Substitutions in a minibinder against the carrier domain of DdaD

The target was the carrier domain of the dapdiamide synthesis protein DdaD from Enterobacter agglomerans.

Target sequence: ESISATEHQIKNLWQKILRQPSLSPDAHFFASGGDSMAAMTLLVELKKVTPQDVSLGDIFKYPTIRKMAAWLDASS

Starting binder sequence: DDYKKELAKVAIDEIKKLLDELRDNGNPNDDTYDELEEIYRVALEKAEEEENEEDIMQILQRALDIILRIFLQ

Predicted complex (target, then binder):
């Protein structure tokens, strides 16, 4: 199963934040150990790697690595 | 700790965005909205007074947990 460059970047961020060595692109952030503070940490890091105005609501809207990466790619 | 200050600032901004969204979607008198608005105002006051960021993060944690429940329902 191929993974885009954006998916790879997002996977690495999520694995660092959630302290998990391997996450499926379809794993749900909050089901994989993400809590409110982890979501805020992710948001802070996302703001550093994309010029898009990302918000906390976007994490809930795109709660998997695949969905979040697809969203970021589509919003260029 | 500069990272904690950055996290608090971003969190305050995100709570404001969600308050605006709740208000715009016709829920300005909901008890949840009122609770979040109070937490936001207290957190903003403490941040402006350069209060202990640990206290600010604790207050914001309560707000973020409420927000999490809303979005996960």
């Amino acid at each position: 199963e191929s993974i885009s460059a954006t998916e790879h970047q997002i996977k690495n961020l999520w694995q660092k934040i959630l302290r998990q060595p391997s996450l499926s692109p379809d794993a749900h952030f909050f089901a994989s150990g993400g809590d409110s503070m982890a979501a805020m940490t992710l948001l802070v890091e996302l703001k550093k790697v994309t010029p898009q105005d990302v918000s906390l609501g976007d994490i809930f809207k795109y709660p998997t690595i695949r969905k979040m990466a697809a969203w970021l790619d589509a919003s260029s | 700790d500069d990272y904690k200050k950055e996290l608090a600032k971003v969190a305050i901004d995100e709570i404001k965005k969600l308050l605006d969204e709740l208000r715009d979607n016709g829920n300005p008198n909901d008890d949840t909205y009122d609770e979040l608005e109070e937490i936001y105002r207290v957190a903003l006051e403490k941040a402006e007074e350069e209060e202990n960021e640990e206290d600010i993060m604790q207050i914001l944690q309560r707000a973020l947990d409420i927000i999490l429940r809303i979005f996960l329902q």

All structures and outcomes described here were computed, and none has been tested at the bench.

With E6F, the binder was predicted to hold the target less firmly than the starting design did. Glu6, in the binder's first helix, had rested against the target's Val44, and the phenylalanine did the same without finding another partner. Nearby, the binder's Tyr3 lost its contact with Val44 and its hydrogen bond to the target's Glu45, while its Leu7 came off the target's Met40. An aromatic ring might seem a natural match for a valine, but this one probably crowded neighbours that were already well placed. The starting design remained the incumbent.

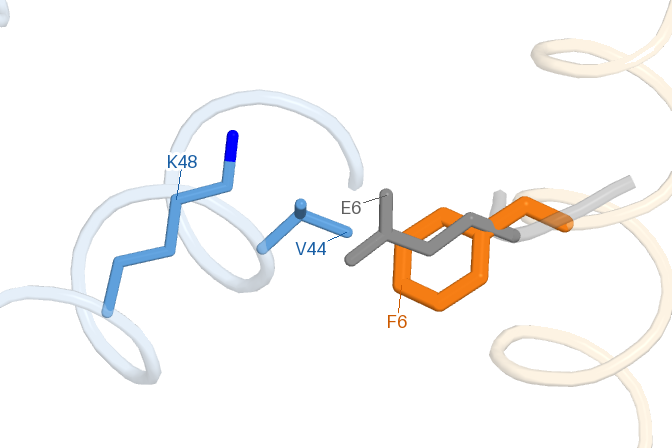
E6F beside the target's Val44 and Lys48, with the old side chain in gray, the new one in orange and target residues in blue. Here and below, any dashes link polar atoms that lie close in one sampled model; only those that persist from model to model count as bonds in the text.

The variant combining K17E and L68Y was classed as affinity-lowering in the predictions. Lys17, in the first helix, had formed a salt bridge with the target's Asp53, despite lying near the like-charged Lys47. Glutamate gave up that bridge and only grazed the target's Ser55. In the third helix, Tyr68 met the target's Phe30 and Phe60 as leucine had. The binder's Leu64 picked up the target's Ser36, and its Val10 lost Leu43. Placing an acid near Asp53 was a plausible cost, though the substitutions were not tested separately. Neither was kept.

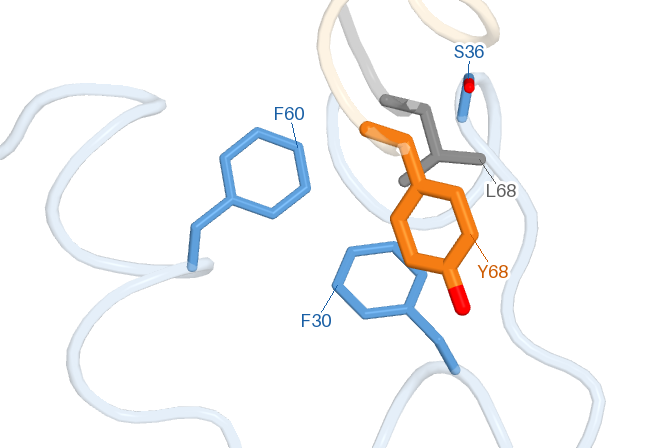
L68Y with the target's Phe30, Ser36 and Phe60.

For the binder carrying A11Q, K17E, I67M and F71Y, the computed association was strongly disfavored relative to the incumbent. No reliable bound arrangement emerged, so the new side chains could not be assigned contacts. Beforehand, the binder's Ala11 and Ile67 had only brushed the target's Met40 and Leu56 respectively, and its Phe71 had lain against Phe60. Reversing the charge at position 17 may again have hurt, but any of the four substitutions could have contributed, and all were dropped.

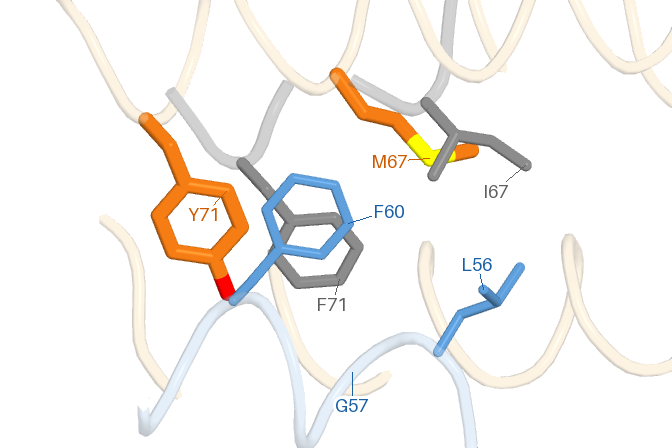
F71Y and I67M near the target's Leu56, Gly57 and Phe60.

With Y3W, E53L, L68M and F71M, the modelled hold on the target was weaker. Tryptophan at binder position 3 kept no stable contact, forfeiting the tyrosine's packing on Val44 and its hydrogen bond to Glu45. Binder position 53 stayed clear of the target with either residue. In the third helix, Met68 added the target's Asp35 and Ser36 to the leucine's partners, Met71 touched Gly57 as well as Phe60, and Leu72 reached Phe60. The binder's Glu14, however, stopped packing on Leu56. The losses along the first helix may have outweighed the broader contact of the flexible methionines. The incumbent stood.

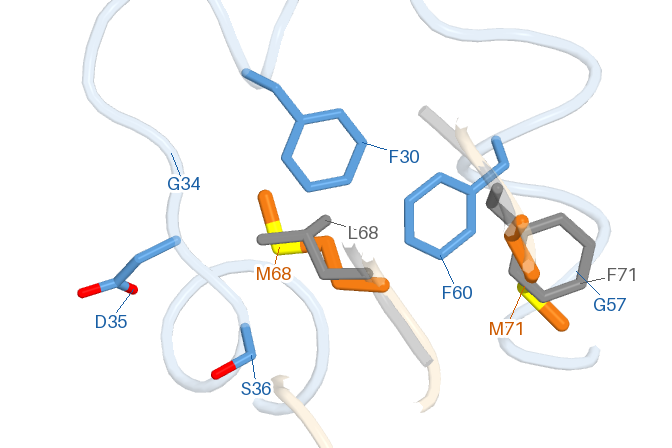
L68M and F71M among the target's Phe30, Asp35, Ser36, Gly57 and Phe60.

The variant with E14F and D65S was predicted to be sharply affinity-lowering, and it could not be placed on the target with any confidence. Glu14, in the first helix, had lain against the target's Leu43, Ser55 and Leu56, paired with Lys47 and accepted a hydrogen bond from the Leu56 backbone. Phenylalanine could supply neither polar interaction. In the third helix, Asp65 had been hydrogen-bonded to the target's Ser36, which a shorter, uncharged serine might struggle to reach. Disturbing polar anchors on both helices probably explained the result, and the pair was discarded.

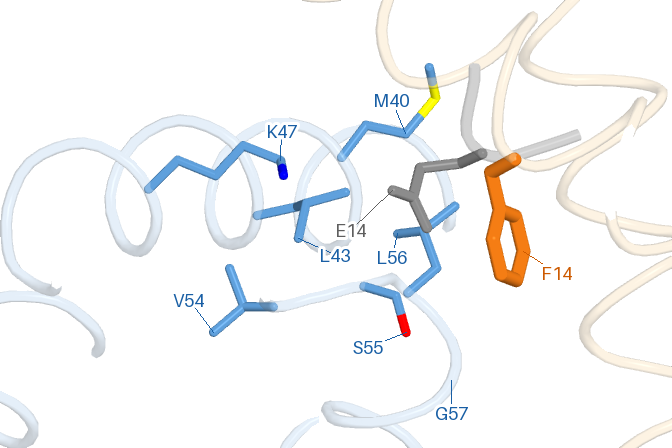
E14F with the target's Met40, Leu43, Lys47, Ser55 and Leu56.

For the binder carrying Y3A and L72M, predicted association was less favorable than for the incumbent. Alanine at position 3 no longer reached the target's Val44 or Glu45. Near the end of the third helix, Leu72 had grazed the target's Phe30, and methionine merely grazed His28 instead, while the binder's Ile67 gained contact with Phe60. Losing the tyrosine, whose ring and hydroxyl served different partners, looked the likelier cause. Neither substitution was retained.

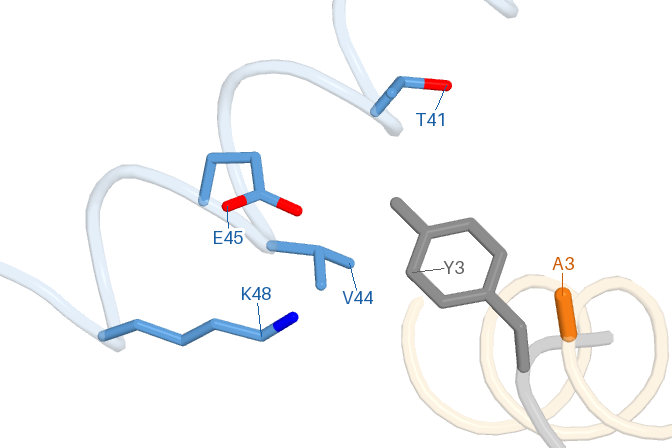
Y3A opposite the target's Thr41, Val44, Glu45 and Lys48.

With E6R and L68Q, the binder was expected to hold the target less firmly, and its position on the target was uncertain. Glu6 had packed against the target's Val44, and Leu68 against Phe30 and Phe60. A polar amide would ordinarily suit that aromatic patch less well than leucine, but without a dependable structure its effect could not be separated from that of the arginine. The starting design stayed in place.

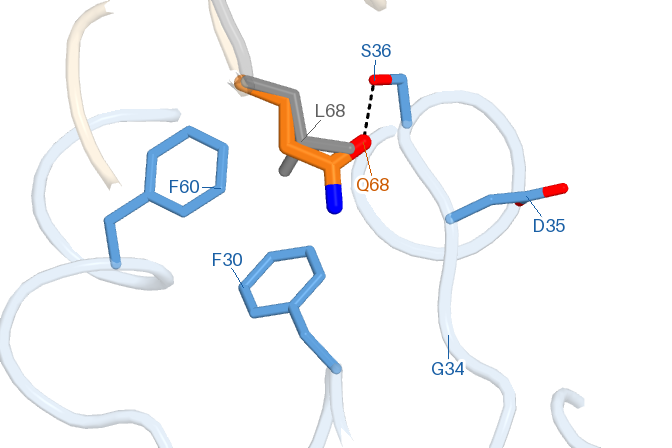
L68Q beside the target's Phe30, Asp35, Ser36 and Phe60.

The variant combining E14N, K17R, Q61R and F71K came out of the predictions as affinity-enhancing. The binder's Asn14 kept the hydrogen bond to the target's Leu56 backbone and the packing on Ser55 and Leu56, while giving up Leu43 and the salt bridge with Lys47. Arg17 preserved the bridge to Asp53, added contact with Ser55 and no longer showed the lysine's close approach to Lys47. In the third helix, Arg61 lay on the target's Met37 as glutamine had, and Lys71 still packed on Phe60, presumably through its hydrocarbon stem. The binder's Leu72 gained Phe60, and its Val10 lost Met40.

Relief of charge repulsion may have helped, and the result suggested that the salt bridge at position 14 was dispensable in this setting. No single substitution could take the credit. All four were carried forward in the new incumbent.

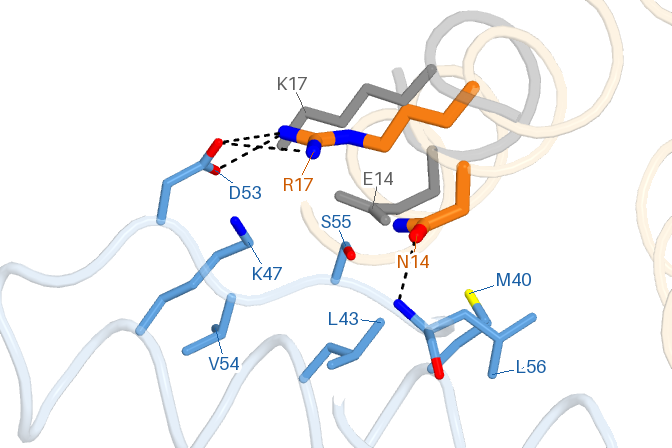
E14N and K17R with the target's Leu43, Lys47, Asp53, Ser55 and Leu56.

For the binder carrying E38S, the modelled association was favored over that of the incumbent. Position 38 lay in the binder's second helix, and neither glutamate nor serine made lasting contact with the target. In the third helix, however, Leu64 gained the target's Ser36 and Leu68 gained Leu56. A small shift in the helical bundle or the removal of a negative charge might have been responsible, but the contacts did not establish how. Ser38 joined the incumbent.

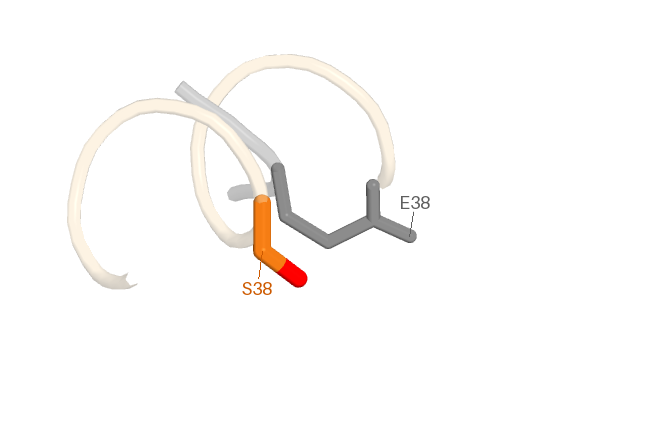
E38S, with no target residue near enough to be drawn.

With K71W, the predicted hold on the target loosened. Lys71 had packed on the target's Phe60, and tryptophan touched both Phe60 and Leu56. At the same time, the binder's Asn14 lost its packing on Leu56. Both helices approached this target leucine, so the bulky indole may have gained its contact at the first helix's expense. Lys71 was retained.

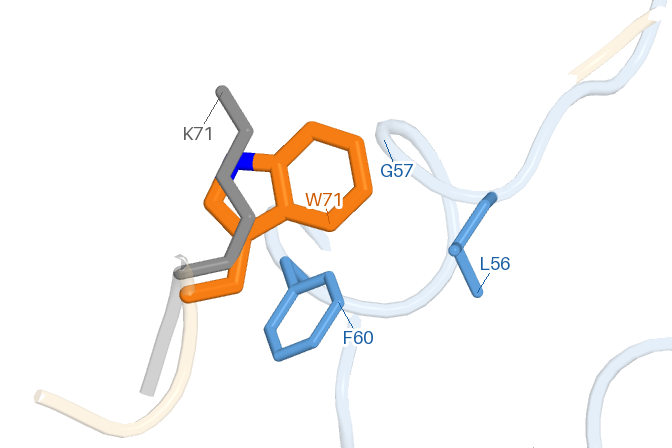
K71W against the target's Leu56, Gly57 and Phe60.

The variant with D1N, N14E, E49K and L68M was computed to be affinity-lowering. Binder positions 1, at the chain's start, and 49, in the second helix, had no steady target contact before or after. The restored Glu14 kept the backbone hydrogen bond and added packing on the target's Met40 and Leu43, but did not recover its salt bridge with Lys47. Met68 held Phe30, Ser36 and Phe60 while losing the leucine's contacts with Asp35 and Leu56.

Elsewhere the binder's Val10 regained Met40, but Leu7 lost Thr41, Ala11 lost Met40, and Arg61 lost a salt bridge that it had by then formed with the target's Asp35. The damage was spread over both helices and could not be traced to one substitution. None was kept.

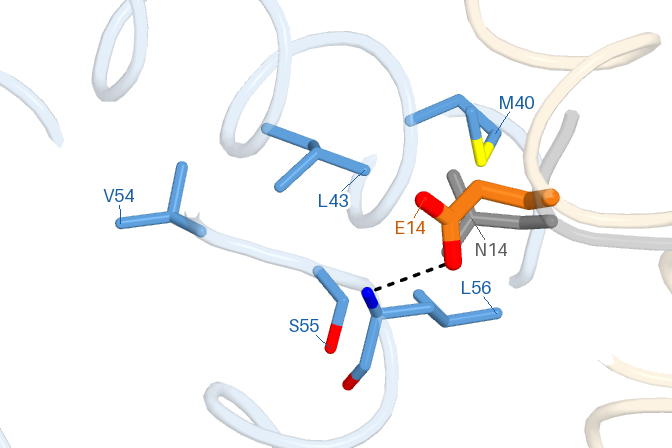
N14E with the target's Met40, Leu43, Val54, Ser55 and Leu56.

For the binder carrying L18K and M57L, association was predicted to be more favorable than for the incumbent. Position 18, in the first helix, did not engage the target as either leucine or lysine. In the third helix, Met57 had packed on the target's Met37, which the shorter leucine only skimmed. The contacts therefore did not account for the gain, which may have arisen within the binder itself. Both substitutions passed into the incumbent.

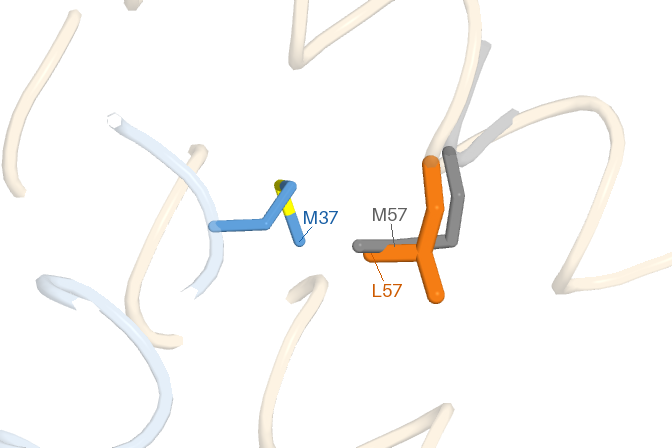
M57L beside the target's Met37.

With V10T, the binder was expected to hold the target about as firmly as before. Val10, in the first helix, had packed on the target's Leu43, Val44 and Lys47, and threonine kept Leu43 and Val44. Its similar size and branched shape probably let it fill much the same space despite the hydroxyl. With no clear advantage to the change, valine stayed.

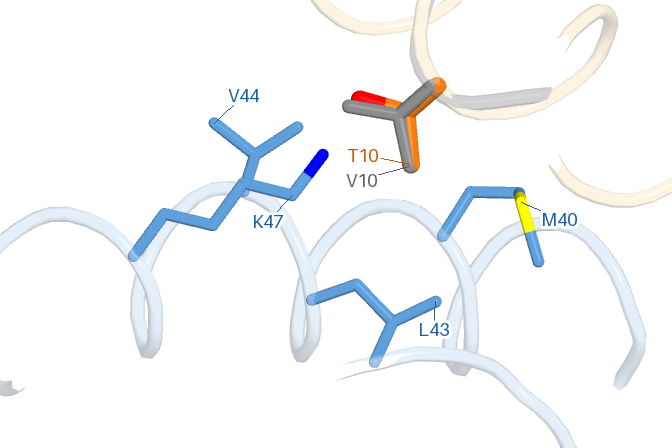
V10T among the target's Met40, Leu43, Val44 and Lys47.

Variant E37A was affinity-preserving in the predictions. This position in the binder's second helix had no stable target contact with either side chain, and alanine is readily accommodated in helices. The result also suggested that removing an acid from this helix was not enough in itself to reproduce the gain seen with E38S. The incumbent kept Glu37.

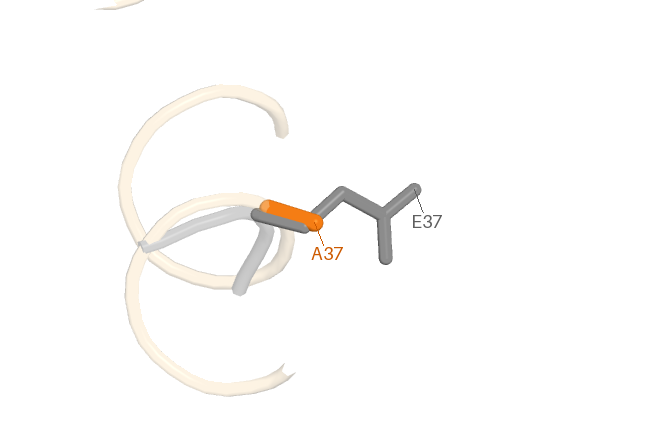
E37A, which had no target residue close enough to show.

For the binder carrying Y3F, A11S, R17G and D65N, the computed association was disfavored relative to the incumbent. Phe3 packed on the target's Thr41 and Val44 but lacked the hydroxyl that had bonded to Glu45. Gly17 surrendered the bridge to Asp53 and the contact with Ser55, and glycine also tends to destabilize helices. Ser11 still touched Met40, and Asn65 still hydrogen-bonded to Ser36. The binder's Leu7 gained Met37 and its Asn14 traded packing on Leu56 for Met40, while Leu72 lost Phe30. The missing polar interactions at positions 3 and 17 were the most evident costs, although neither was isolated. The set was dropped.

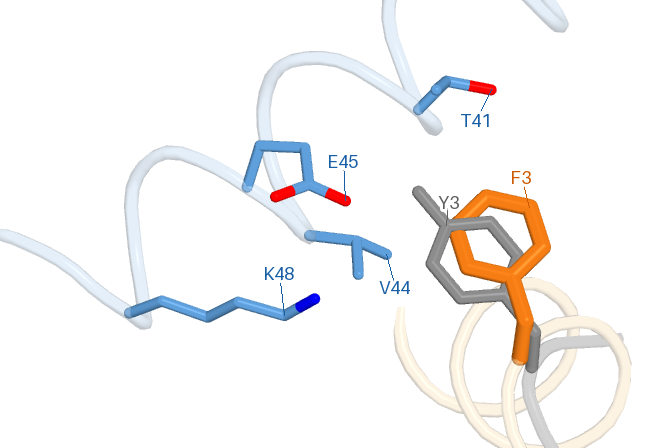
Y3F with the target's Thr41, Val44, Glu45 and Lys48.

With D65H, the binder was predicted to hold the target far less firmly. Asp65 had been hydrogen-bonded to the target's Ser36, whereas histidine made only glancing contact with it. Farther along the third helix, Leu72 came away from the target's Phe30. Since asparagine had preserved the bond, the site seemed to need a compact hydrogen-bonding group in the right place, which the larger imidazole did not provide. Asp65 remained.

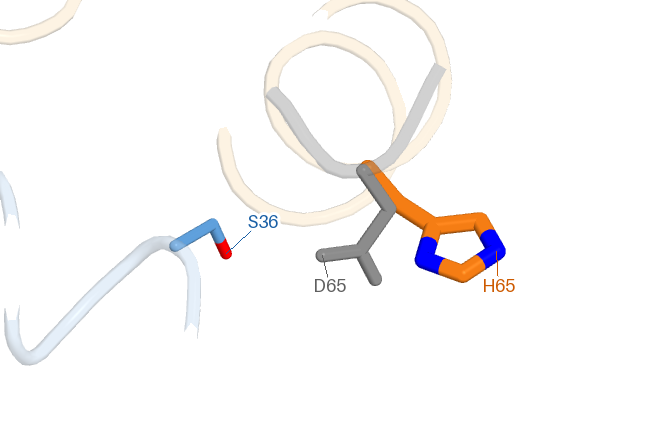
D65H next to the target's Ser36.

Variant K9R left the predicted affinity essentially unchanged. Position 9 belonged to the first helix but made no sustained contact with the target as lysine or arginine. Exchanging one long, positive side chain for another away from the interface had little apparent consequence, and Lys9 was kept.

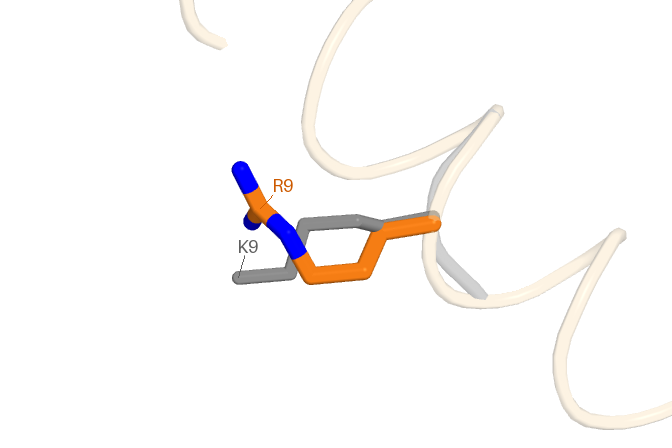
K9R, with no target residue within drawing range.

The best design overall carried E14N, K17R, L18K, E38S, M57L, Q61R and F71K. It was predicted to bind far better than the starting design, and its interface was modelled with confidence.

Best binder sequence: DDYKKELAKVAIDNIKRKLDELRDNGNPNDDTYDELESIYRVALEKAEEEENEEDILQILRRALDIILRIKLQ

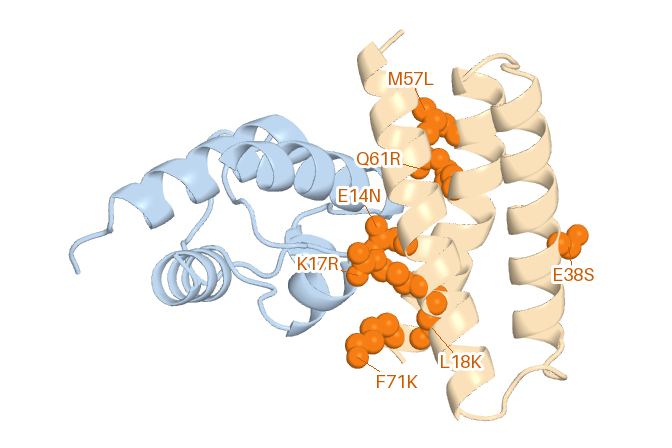
The whole final complex, with the target in pale blue, the binder in pale orange and side chains that differ from the start as orange spheres.

The predictions favored a binder that covered the target's hydrophobic surface with two helices and secured it with polar contacts. In the first helix, Leu7, Val10 and Ala11 together covered the target's Met40, Thr41, Leu43 and Val44, and threonine was tolerated at position 10. Position 3 favored tyrosine, which could both pack on Val44 and bond to Glu45. Position 14 appeared to need an acceptor for the Leu56 backbone, with asparagine in the best design, and position 17 a positive side chain facing Asp53.

In the third helix, the favored arrangement placed Arg61 on the target's Asp35 and Met37, Leu64 on Ser36 and Met40, and Asp65 in a hydrogen bond with Ser36. Leucines at 68 and 72 covered Phe30 and Phe60, with the slender Lys71 alongside Phe60. The clearest things to avoid, each tested alone, were phenylalanine at 6, histidine at 65 and tryptophan at 71. Replacing Tyr3 or Leu68, or removing the positive charge at 17, was also disfavored, though only ever in combination with other changes. Extra bulk at the interface did not reliably improve predicted binding, and could cost contacts that were already in place.